Researcher: The target is YafQ, a bacterial mRNA interferase.

Its sequence: MQKISISIWMLHVVELLANDKSLEPRHRDHPLTGDWKDHRDCHIKPDLVLIYRKPDAGRLQLVRLGSHSELRW

The starting antibody Fv: VH: QITLKESGPTLVKPTQTLTLTCTVSGFSLTSNSVNWIRQPPGKALEWLGVILALGLKEYNAAFMSRLTITKDNSKNQVVLTMNNMDPVDTATYYCARNIYEDSNIRIDYWGQGTLVTVSS VL: DIQMTQSPSSLSASVGDRVTITCKASQDVYKDLAWYQQKPGKAPKLLIYDASNRQTGVPDRFSGSGYGTDFTFTISSLQPEDIATYFCQQIDLVPLTFGQGTKLEIK

Predicted starting complex, target first:
Amino acid sequence: MQKISISIWMLHVVELLANDKSLEPRHRDHPLTGDWKDHRDCHIKPDLVLIYRKPDAGRLQLVRLGSHSELRW
Amino acid sequence: QITLKESGPTLVKPTQTLTLTCTVSGFSLTSNSVNWIRQPPGKALEWLGVILALGLKEYNAAFMSRLTITKDNSKNQVVLTMNNMDPVDTATYYCARNIYEDSNIRIDYWGQGTLVTVSS
Amino acid sequence: DIQMTQSPSSLSASVGDRVTITCKASQDVYKDLAWYQQKPGKAPKLLIYDASNRQTGVPDRFSGSGYGTDFTFTISSLQPEDIATYFCQQIDLVPLTFGQGTKLEIK
Repeated sequence: MQKISISIWMLHVVELLANDKSLEPRHRDHPLTGDWKDHRDCHIKPDLVLIYRKPDAGRLQLVRLGSHSELRW
Repeated sequence: QITLKESGPTLVKPTQTLTLTCTVSGFSLTSNSVNWIRQPPGKALEWLGVILALGLKEYNAAFMSRLTITKDNSKNQVVLTMNNMDPVDTATYYCARNIYEDSNIRIDYWGQGTLVTVSS
Repeated sequence: DIQMTQSPSSLSASVGDRVTITCKASQDVYKDLAWYQQKPGKAPKLLIYDASNRQTGVPDRFSGSGYGTDFTFTISSLQPEDIATYFCQQIDLVPLTFGQGTKLEIK
């Protein structure tokens, strides 16, 4: 069984998002469009991108995590 | 002045539960994170876990089955509980502030540490 | 878990010498690397964060560099009070991990 490694930066971002708090501008949190509507993009770090949704108040869904090349951005 | 201080028993018997309290001053637990880190005699530091400002916790997988970190923001206290202690858990235990600002994360203030000996 | 390997394990140098310690991470930690000084019986003291930034109050003779997996810590002119163990720490991935340390002595 393989452990999943989590960035310490991601813990801070996820805590804010899960508590419905705003992210600092450097995370460039913004909505996505097209096939990804209702999803948001934020940068954990400059080349580490989190795609997430908030379907309801207090619910956070982590959809994808990766670099720009891994996410084909 | 920012301080952290560990308190609790210094001698624990095998199989017993260790409870350590970190009392902080000079900063708020509602806006800062605290790590627990230990150092076995003569060995490298080992990170045990963190409790974040809004209450999210993360543990080192090696210890997570027997480790709990909680806090009381109004009492300025962070509590480490570690079950089923063993002689290999003998170490100096530190609490340390984790800061997330200026586009970086760093552990900038450490308590003095408390030596916990686990023996019969 | 990211393994942090320091070199050398111990080092003996004279006052005024340039001292260099290296730290290798088993995988990319970007710039999320810290250096600490620890004297016997004391808690670690943060010297360098983000690989190259000096913490407030740390003398200029201490510096760091590197990115990714290979990091270097330098004392430009060794002073008697610099006798300590020095170690690196990655602060990118959980669990946070520390190097085994380099014990520095004065000849």

Where is the site?

Modeller: It centres on the target helix from Ile8 to Asn19, with the preceding loop, Arg26 and Lys45. Numbering is sequential along each chain; binder residues carry VH or VL, and the rest are the target's. All structures and outcomes here are computed rather than measured.

Researcher: What about VH Leu52 to Val, VH Leu54 to Pro and VL Asp92 to Glu?

Modeller: Both leucines rest against Glu15, and the aspartate pairs with Lys45. This is a large predicted loss, with no reliable pose. Proline may disrupt the backbone hydrogen bond to Glu15.

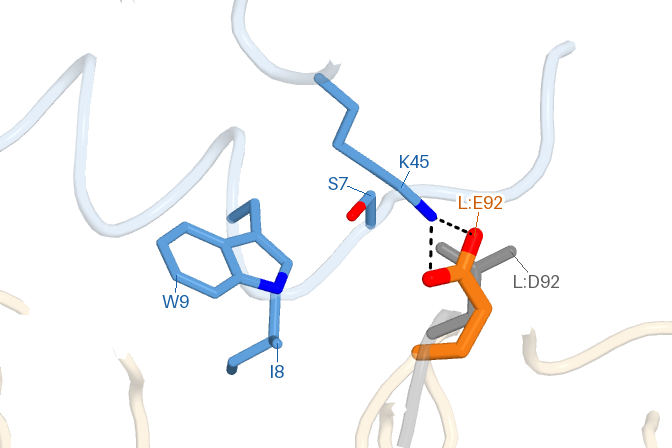
VL Asp92 to Glu near Ser7 and Lys45, with the old side chain gray, the new orange and target residues blue. These views use one predicted model apiece and draw its polar contacts as dashes; some don't hold up in repeat predictions, and the text doesn't count them.

Researcher: VH Glu58 to Asn, VH Ile105 to Val and VL Val94 to Ala?

Modeller: The originals contact Leu11, Ile8 with Trp9, and Ile6, respectively. The candidate is predicted to be deleterious. Those contacts persist, but others to His12 and His27 disappear, perhaps explaining the loss.

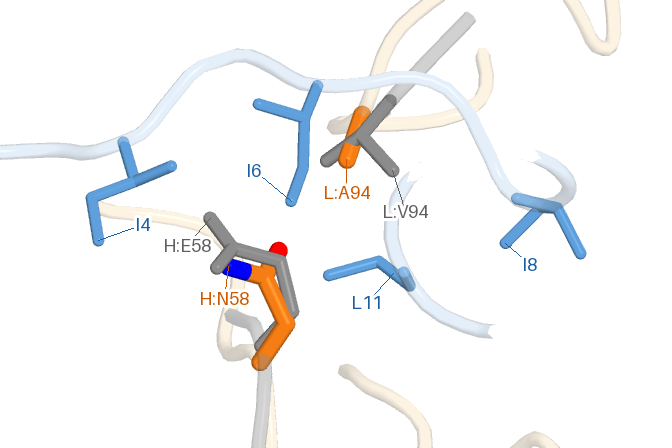
VL Val94 to Ala and VH Glu58 to Asn near Ile6 and Leu11.

Researcher: VH Leu52 to Val with VL Leu96 to Ile?

Modeller: The former covers Leu11, His12 and Glu15; the latter grazes Ile8. The predicted loss is large, leaving no dependable pose. Valine may be too short to cover the helix.

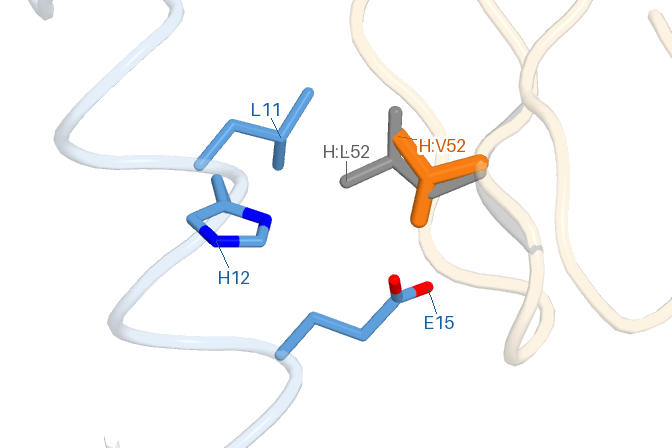
VH Leu52 to Val near Leu11, His12 and Glu15.

Researcher: VH Leu54 to Met, VH Leu56 to Glu, VH Ile105 to Leu and VL Leu93 to Tyr?

Modeller: The VH leucines touch Glu15, the isoleucine Ile8 and Trp9, and the VL leucine Ser5 and Ser7. This is predicted to be strongly deleterious. Placement is uncertain, but Glu15 might repel the new glutamate.

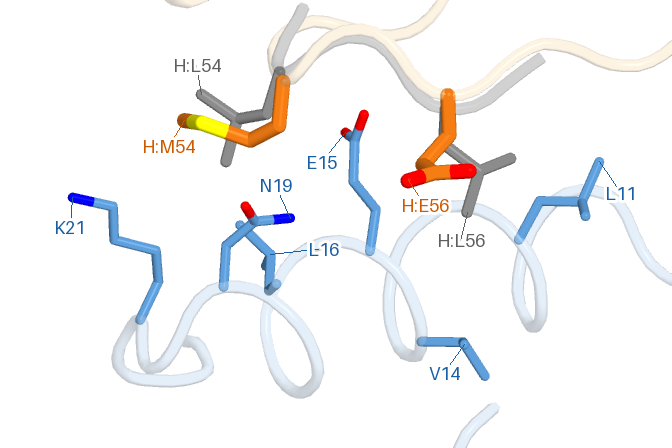
VH Leu54 to Met and VH Leu56 to Glu around Glu15.

Researcher: VH Glu58 to Asn with VH Tyr100 to Phe?

Modeller: The glutamate touches Leu11; the tyrosine lies against Trp9 and His12 and hydrogen-bonds to Arg26 and His27. A predicted gain makes this the running best. Asparagine keeps Leu11, while phenylalanine meets Ile8, Trp9 and His12, suggesting the ring matters more than its hydroxyl, though either swap could be responsible.

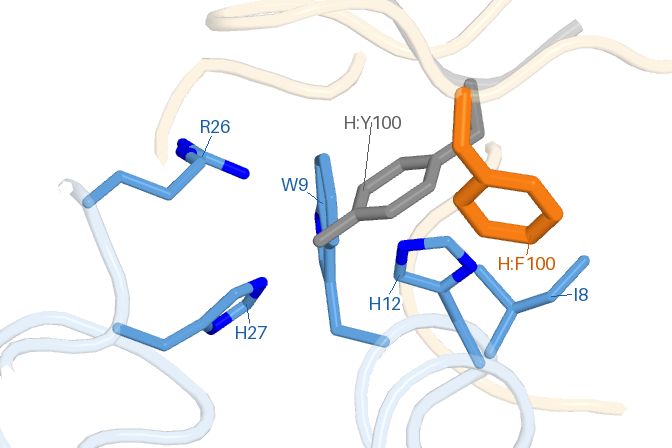
VH Tyr100 to Phe near Ile8, Trp9 and His12.

Researcher: VH Leu52 to Tyr with VL Asp32 to Trp?

Modeller: The leucine contacts Leu11 and Glu15, and the aspartate hydrogen-bonds to Trp9. A large predicted loss follows, without a trustworthy pose. Two bulkier residues together may crowd the interface.

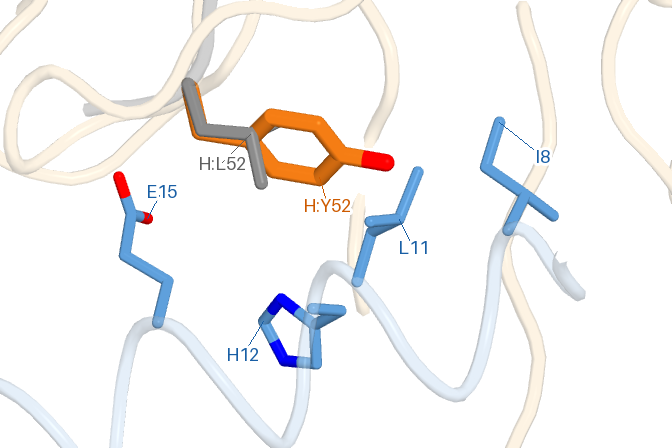
VH Leu52 to Tyr near Leu11, His12 and Glu15.

Researcher: VH Leu52 to Phe, VH Asn104 to Ala and VL Val94 to Thr?

Modeller: The leucine meets Leu11 and Glu15, the asparagine brushes Trp9, and the valine pairs backbones with Ile6. This is predicted to be beneficial, and all three carry forward. Phenylalanine adds Ile8 and His12, while threonine adds hydrogen bonds to Ser5 and the Ile6 backbone. Fuller helix coverage and a polar partner for the loop could both help.

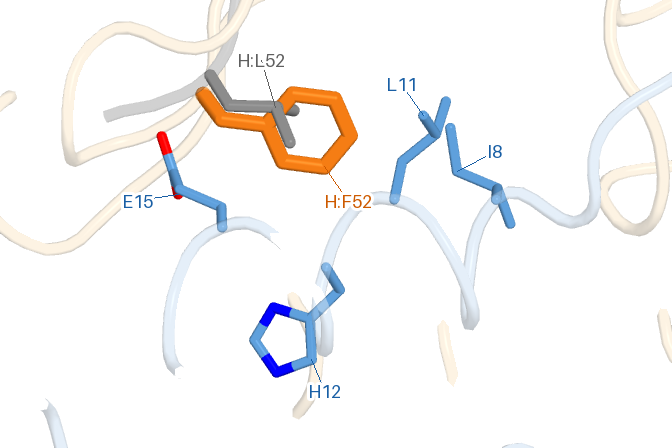
VH Leu52 to Phe near Ile8, Leu11 and His12.

Researcher: VH Leu56 to Lys, VH Phe100 to Thr, VH Ser103 to Asp and VL Thr94 to Val?

Modeller: In order, they touch Leu11 and Glu15, Trp9 and His12, Arg26 faintly, and Ser5 and Ile6. The predicted loss is large. Aspartate gains a salt bridge to Arg26, but lysine leaves Leu11, the new threonine leaves His12, and valine drops loop hydrogen bonds, which together probably outweigh it.

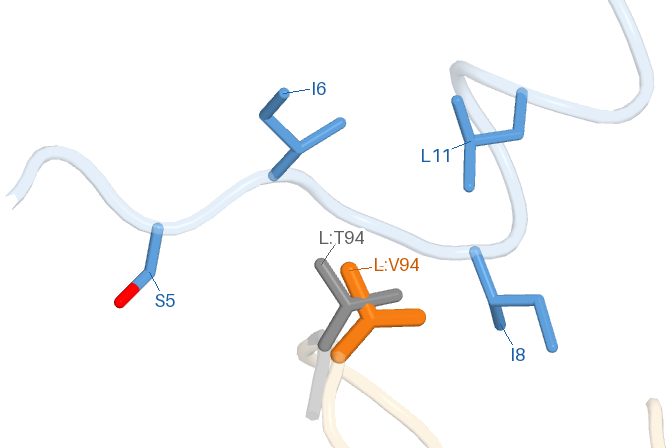
VL Thr94 to Val near Ser5, Ile6 and Leu11.

Researcher: VH Ser103 to Gly with VL Asp32 to Tyr?

Modeller: The serine skims Arg26, the aspartate Trp9 and Lys45. This is predicted to be neutral, so neither stays. Tyrosine settles against Trp9 and Lys45 without evident benefit.

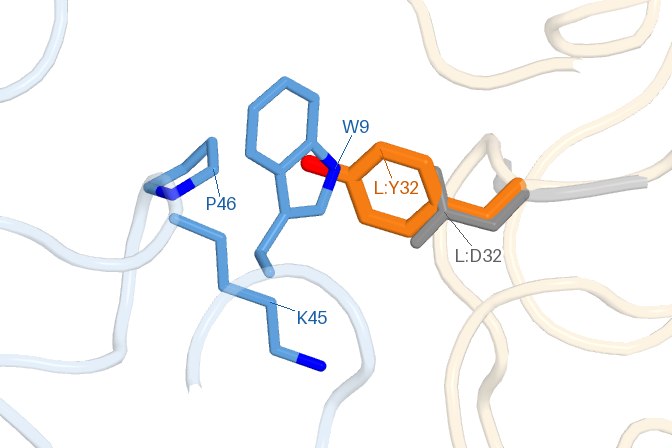
VL Asp32 to Tyr near Trp9 and Lys45.

Researcher: VH Leu54 to Thr, VH Ser103 to Tyr, VL Ile91 to Leu and VL Thr94 to Trp?

Modeller: The leucine spans Glu15, Asn19 and Lys21, serine and isoleucine graze Arg26 and Ile8, and threonine bonds to the loop. The candidate is predicted to be strongly deleterious. No clear pose emerges; tryptophan may not fit beside Ile6.

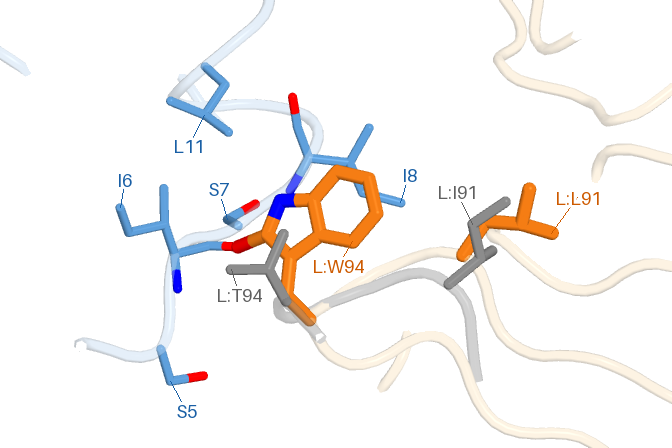
VL Thr94 to Trp and VL Ile91 to Leu near Ile6 and Ile8.

Researcher: VH Ala53 to Asn, VL Leu93 to Val and VL Thr94 to His?

Modeller: The alanine scarcely reaches Glu15, while the VL pair holds Ser5 through Ser7. It is a predicted loss. Asparagine gains a backbone hydrogen bond to Glu15 and histidine touches Ile8, but threonine's bonds vanish and valine makes only faint contact, probably loosening the loop.

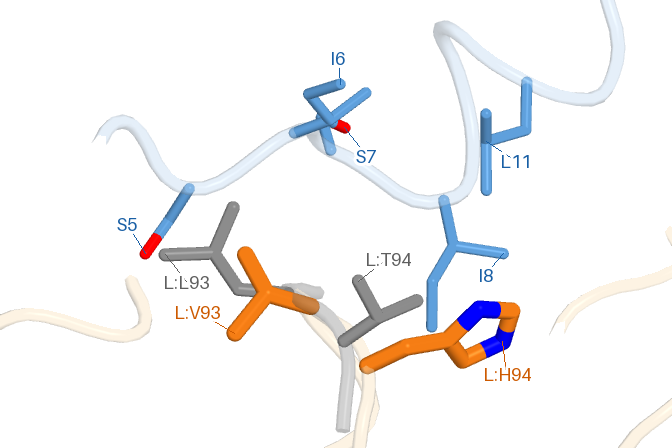
VL Thr94 to His and VL Leu93 to Val near Ser5 through Ile8.

Researcher: VH Leu56 to Asn, VH Phe100 to Leu, VH Ser103 to Gln and VL Leu93 to Thr?

Modeller: The first two cover the helix, serine brushes Arg26, and the VL leucine meets Ser5 and Ser7. The predicted loss is large and the pose unresolved. Reduced hydrophobic surface is a plausible cause.

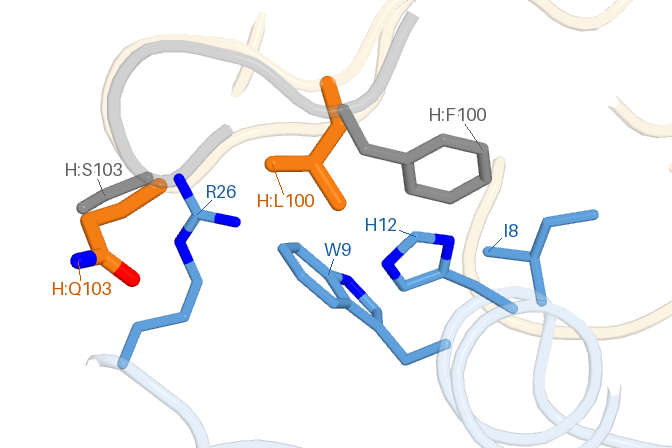
VH Phe100 to Leu and VH Ser103 to Gln near Trp9, His12 and Arg26.

Researcher: VH Ala53 to Arg, VH Phe100 to Ser, VL Asp92 to Asn and VL Thr94 to Ser?

Modeller: Their partners include, respectively, Glu15 faintly, Trp9 and His12, Lys45, and Ile6. This is predicted to be strongly deleterious. Arginine pairs with Glu24, apparently too little to replace the lost ring packing, Lys45 salt bridge and some loop hydrogen bonding.

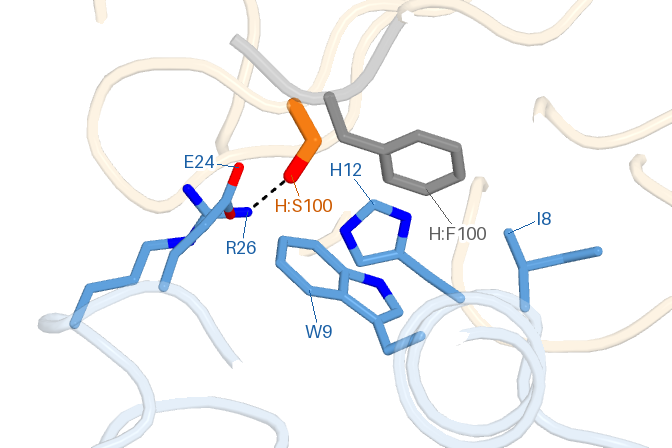
VH Phe100 to Ser near Trp9, His12 and Arg26.

Researcher: VH Asn98 to Leu, VH Ile105 to Val, VL Tyr30 to Leu and VL Asp32 to Tyr?

Modeller: The asparagine grazes Ile8, the isoleucine covers Ile8 and Trp9, the tyrosine lacks a steady partner, and the aspartate skims Trp9 and Lys45. This predicted gain becomes the running best. Valine preserves its predecessor's contacts, VH Leu98 meets Ile8, VL Leu30 meets Lys45, and VL Tyr32 lies against Trp9 and Lys45. Broader nonpolar packing may help, though the tyrosine's earlier neutral pairing suggests it is insufficient alone.

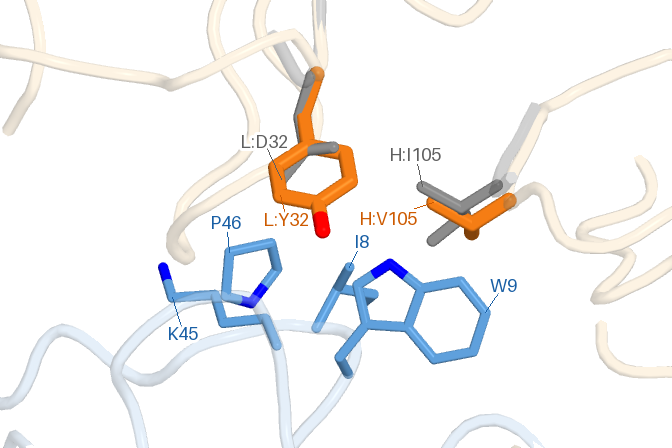
VH Ile105 to Val and VL Asp32 to Tyr near Ile8, Trp9 and Lys45.

Researcher: VH Phe52 to Tyr, VH Leu54 to Lys, VH Asn58 to Phe and VH Ser103 to Tyr?

Modeller: The first three line the helix, leucine also reaching Lys21, and serine has a backbone hydrogen bond to Arg26. The candidate is predicted to be deleterious. Contacts to Ile6, Ile8 and Arg26 grow, but the new lysine sits near Lys21, where repulsion may offset them.

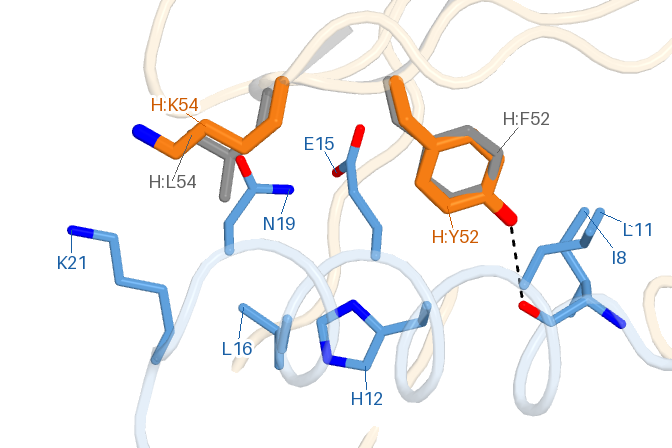
VH Phe52 to Tyr and VH Leu54 to Lys near Glu15 and Lys21.

Researcher: VH Phe52 to Leu with VH Ser103 to Gly?

Modeller: The ring covers Leu11, His12 and Glu15, and serine bonds to Arg26. This is predicted to be neutral, leaving the running best unchanged. Glycine keeps the backbone bond and leucine gives up His12, so that contact seems dispensable here.

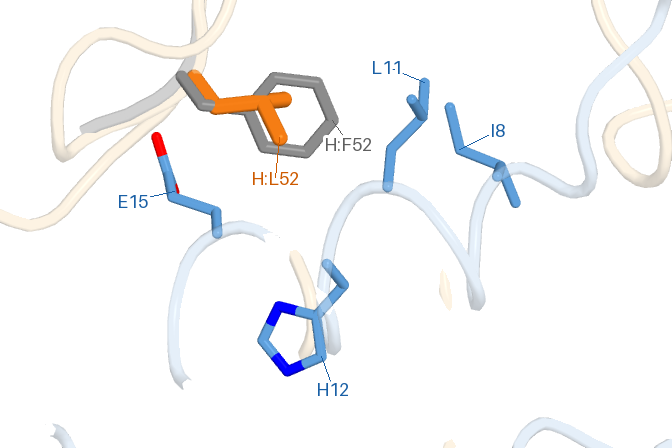
VH Phe52 to Leu near Leu11, His12 and Glu15.

Researcher: VH Phe52 to Ile, VH Asn58 to Tyr, VH Val105 to Leu and VL Thr94 to Val?

Modeller: The VH residues line the helix from Ile8 to Glu15; threonine bonds to Ser5 and Ile6. The result is a large predicted loss. Tyrosine adds Ile6 and leucine His12, but isoleucine keeps only Glu15 and the new valine sheds loop hydrogen bonds, both plausible costs.

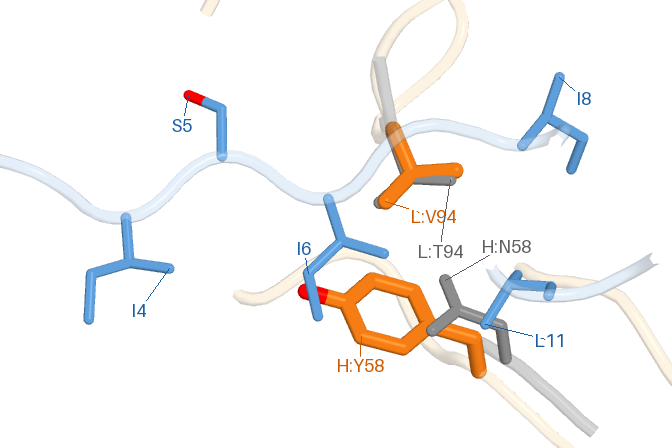
VL Thr94 to Val and VH Asn58 to Tyr near Ile6 and Leu11.

Researcher: Which design is best overall?

Modeller: The one carrying VH Phe52, VH Asn58, VH Leu98, VH Phe100, VH Ala104, VH Val105, VL Leu30, VL Tyr32 and VL Thr94. It is a large predicted gain over the start, with moderate confidence in its interface.

Its sequence: VH: QITLKESGPTLVKPTQTLTLTCTVSGFSLTSNSVNWIRQPPGKALEWLGVIFALGLKNYNAAFMSRLTITKDNSKNQVVLTMNNMDPVDTATYYCARLIFEDSAVRIDYWGQGTLVTVSS VL: DIQMTQSPSSLSASVGDRVTITCKASQDVLKYLAWYQQKPGKAPKLLIYDASNRQTGVPDRFSGSGYGTDFTFTISSLQPEDIATYFCQQIDLTPLTFGQGTKLEIK

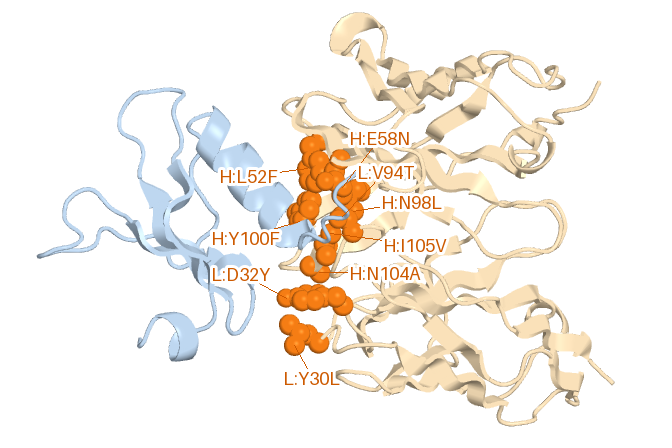
The final complex, target pale blue and binder pale orange, with changed side chains as orange spheres.

Researcher: What does this target want from a binder?

Modeller: Swaps came in groups, so individual preferences are inferred. The predictions favor hydrophobic cover along the helix: phenylalanine or leucine at VH 52, leucines at VH 54 and VH 56 with backbone bonds to Glu15, VH Phe100 against Trp9 and His12, and VH Leu98 and VH Val105 at Ile8. Along the loop they favor VL Leu93 and the hydrogen-bonding VL Thr94; around Lys45, the acidic VL Asp92 with packing from VL Leu30 and VL Tyr32. They disfavor beta-branched residues at VH 52, losing the ring at VH 100, charged or polar residues at VH 54 and VH 56, and replacing VL Thr94.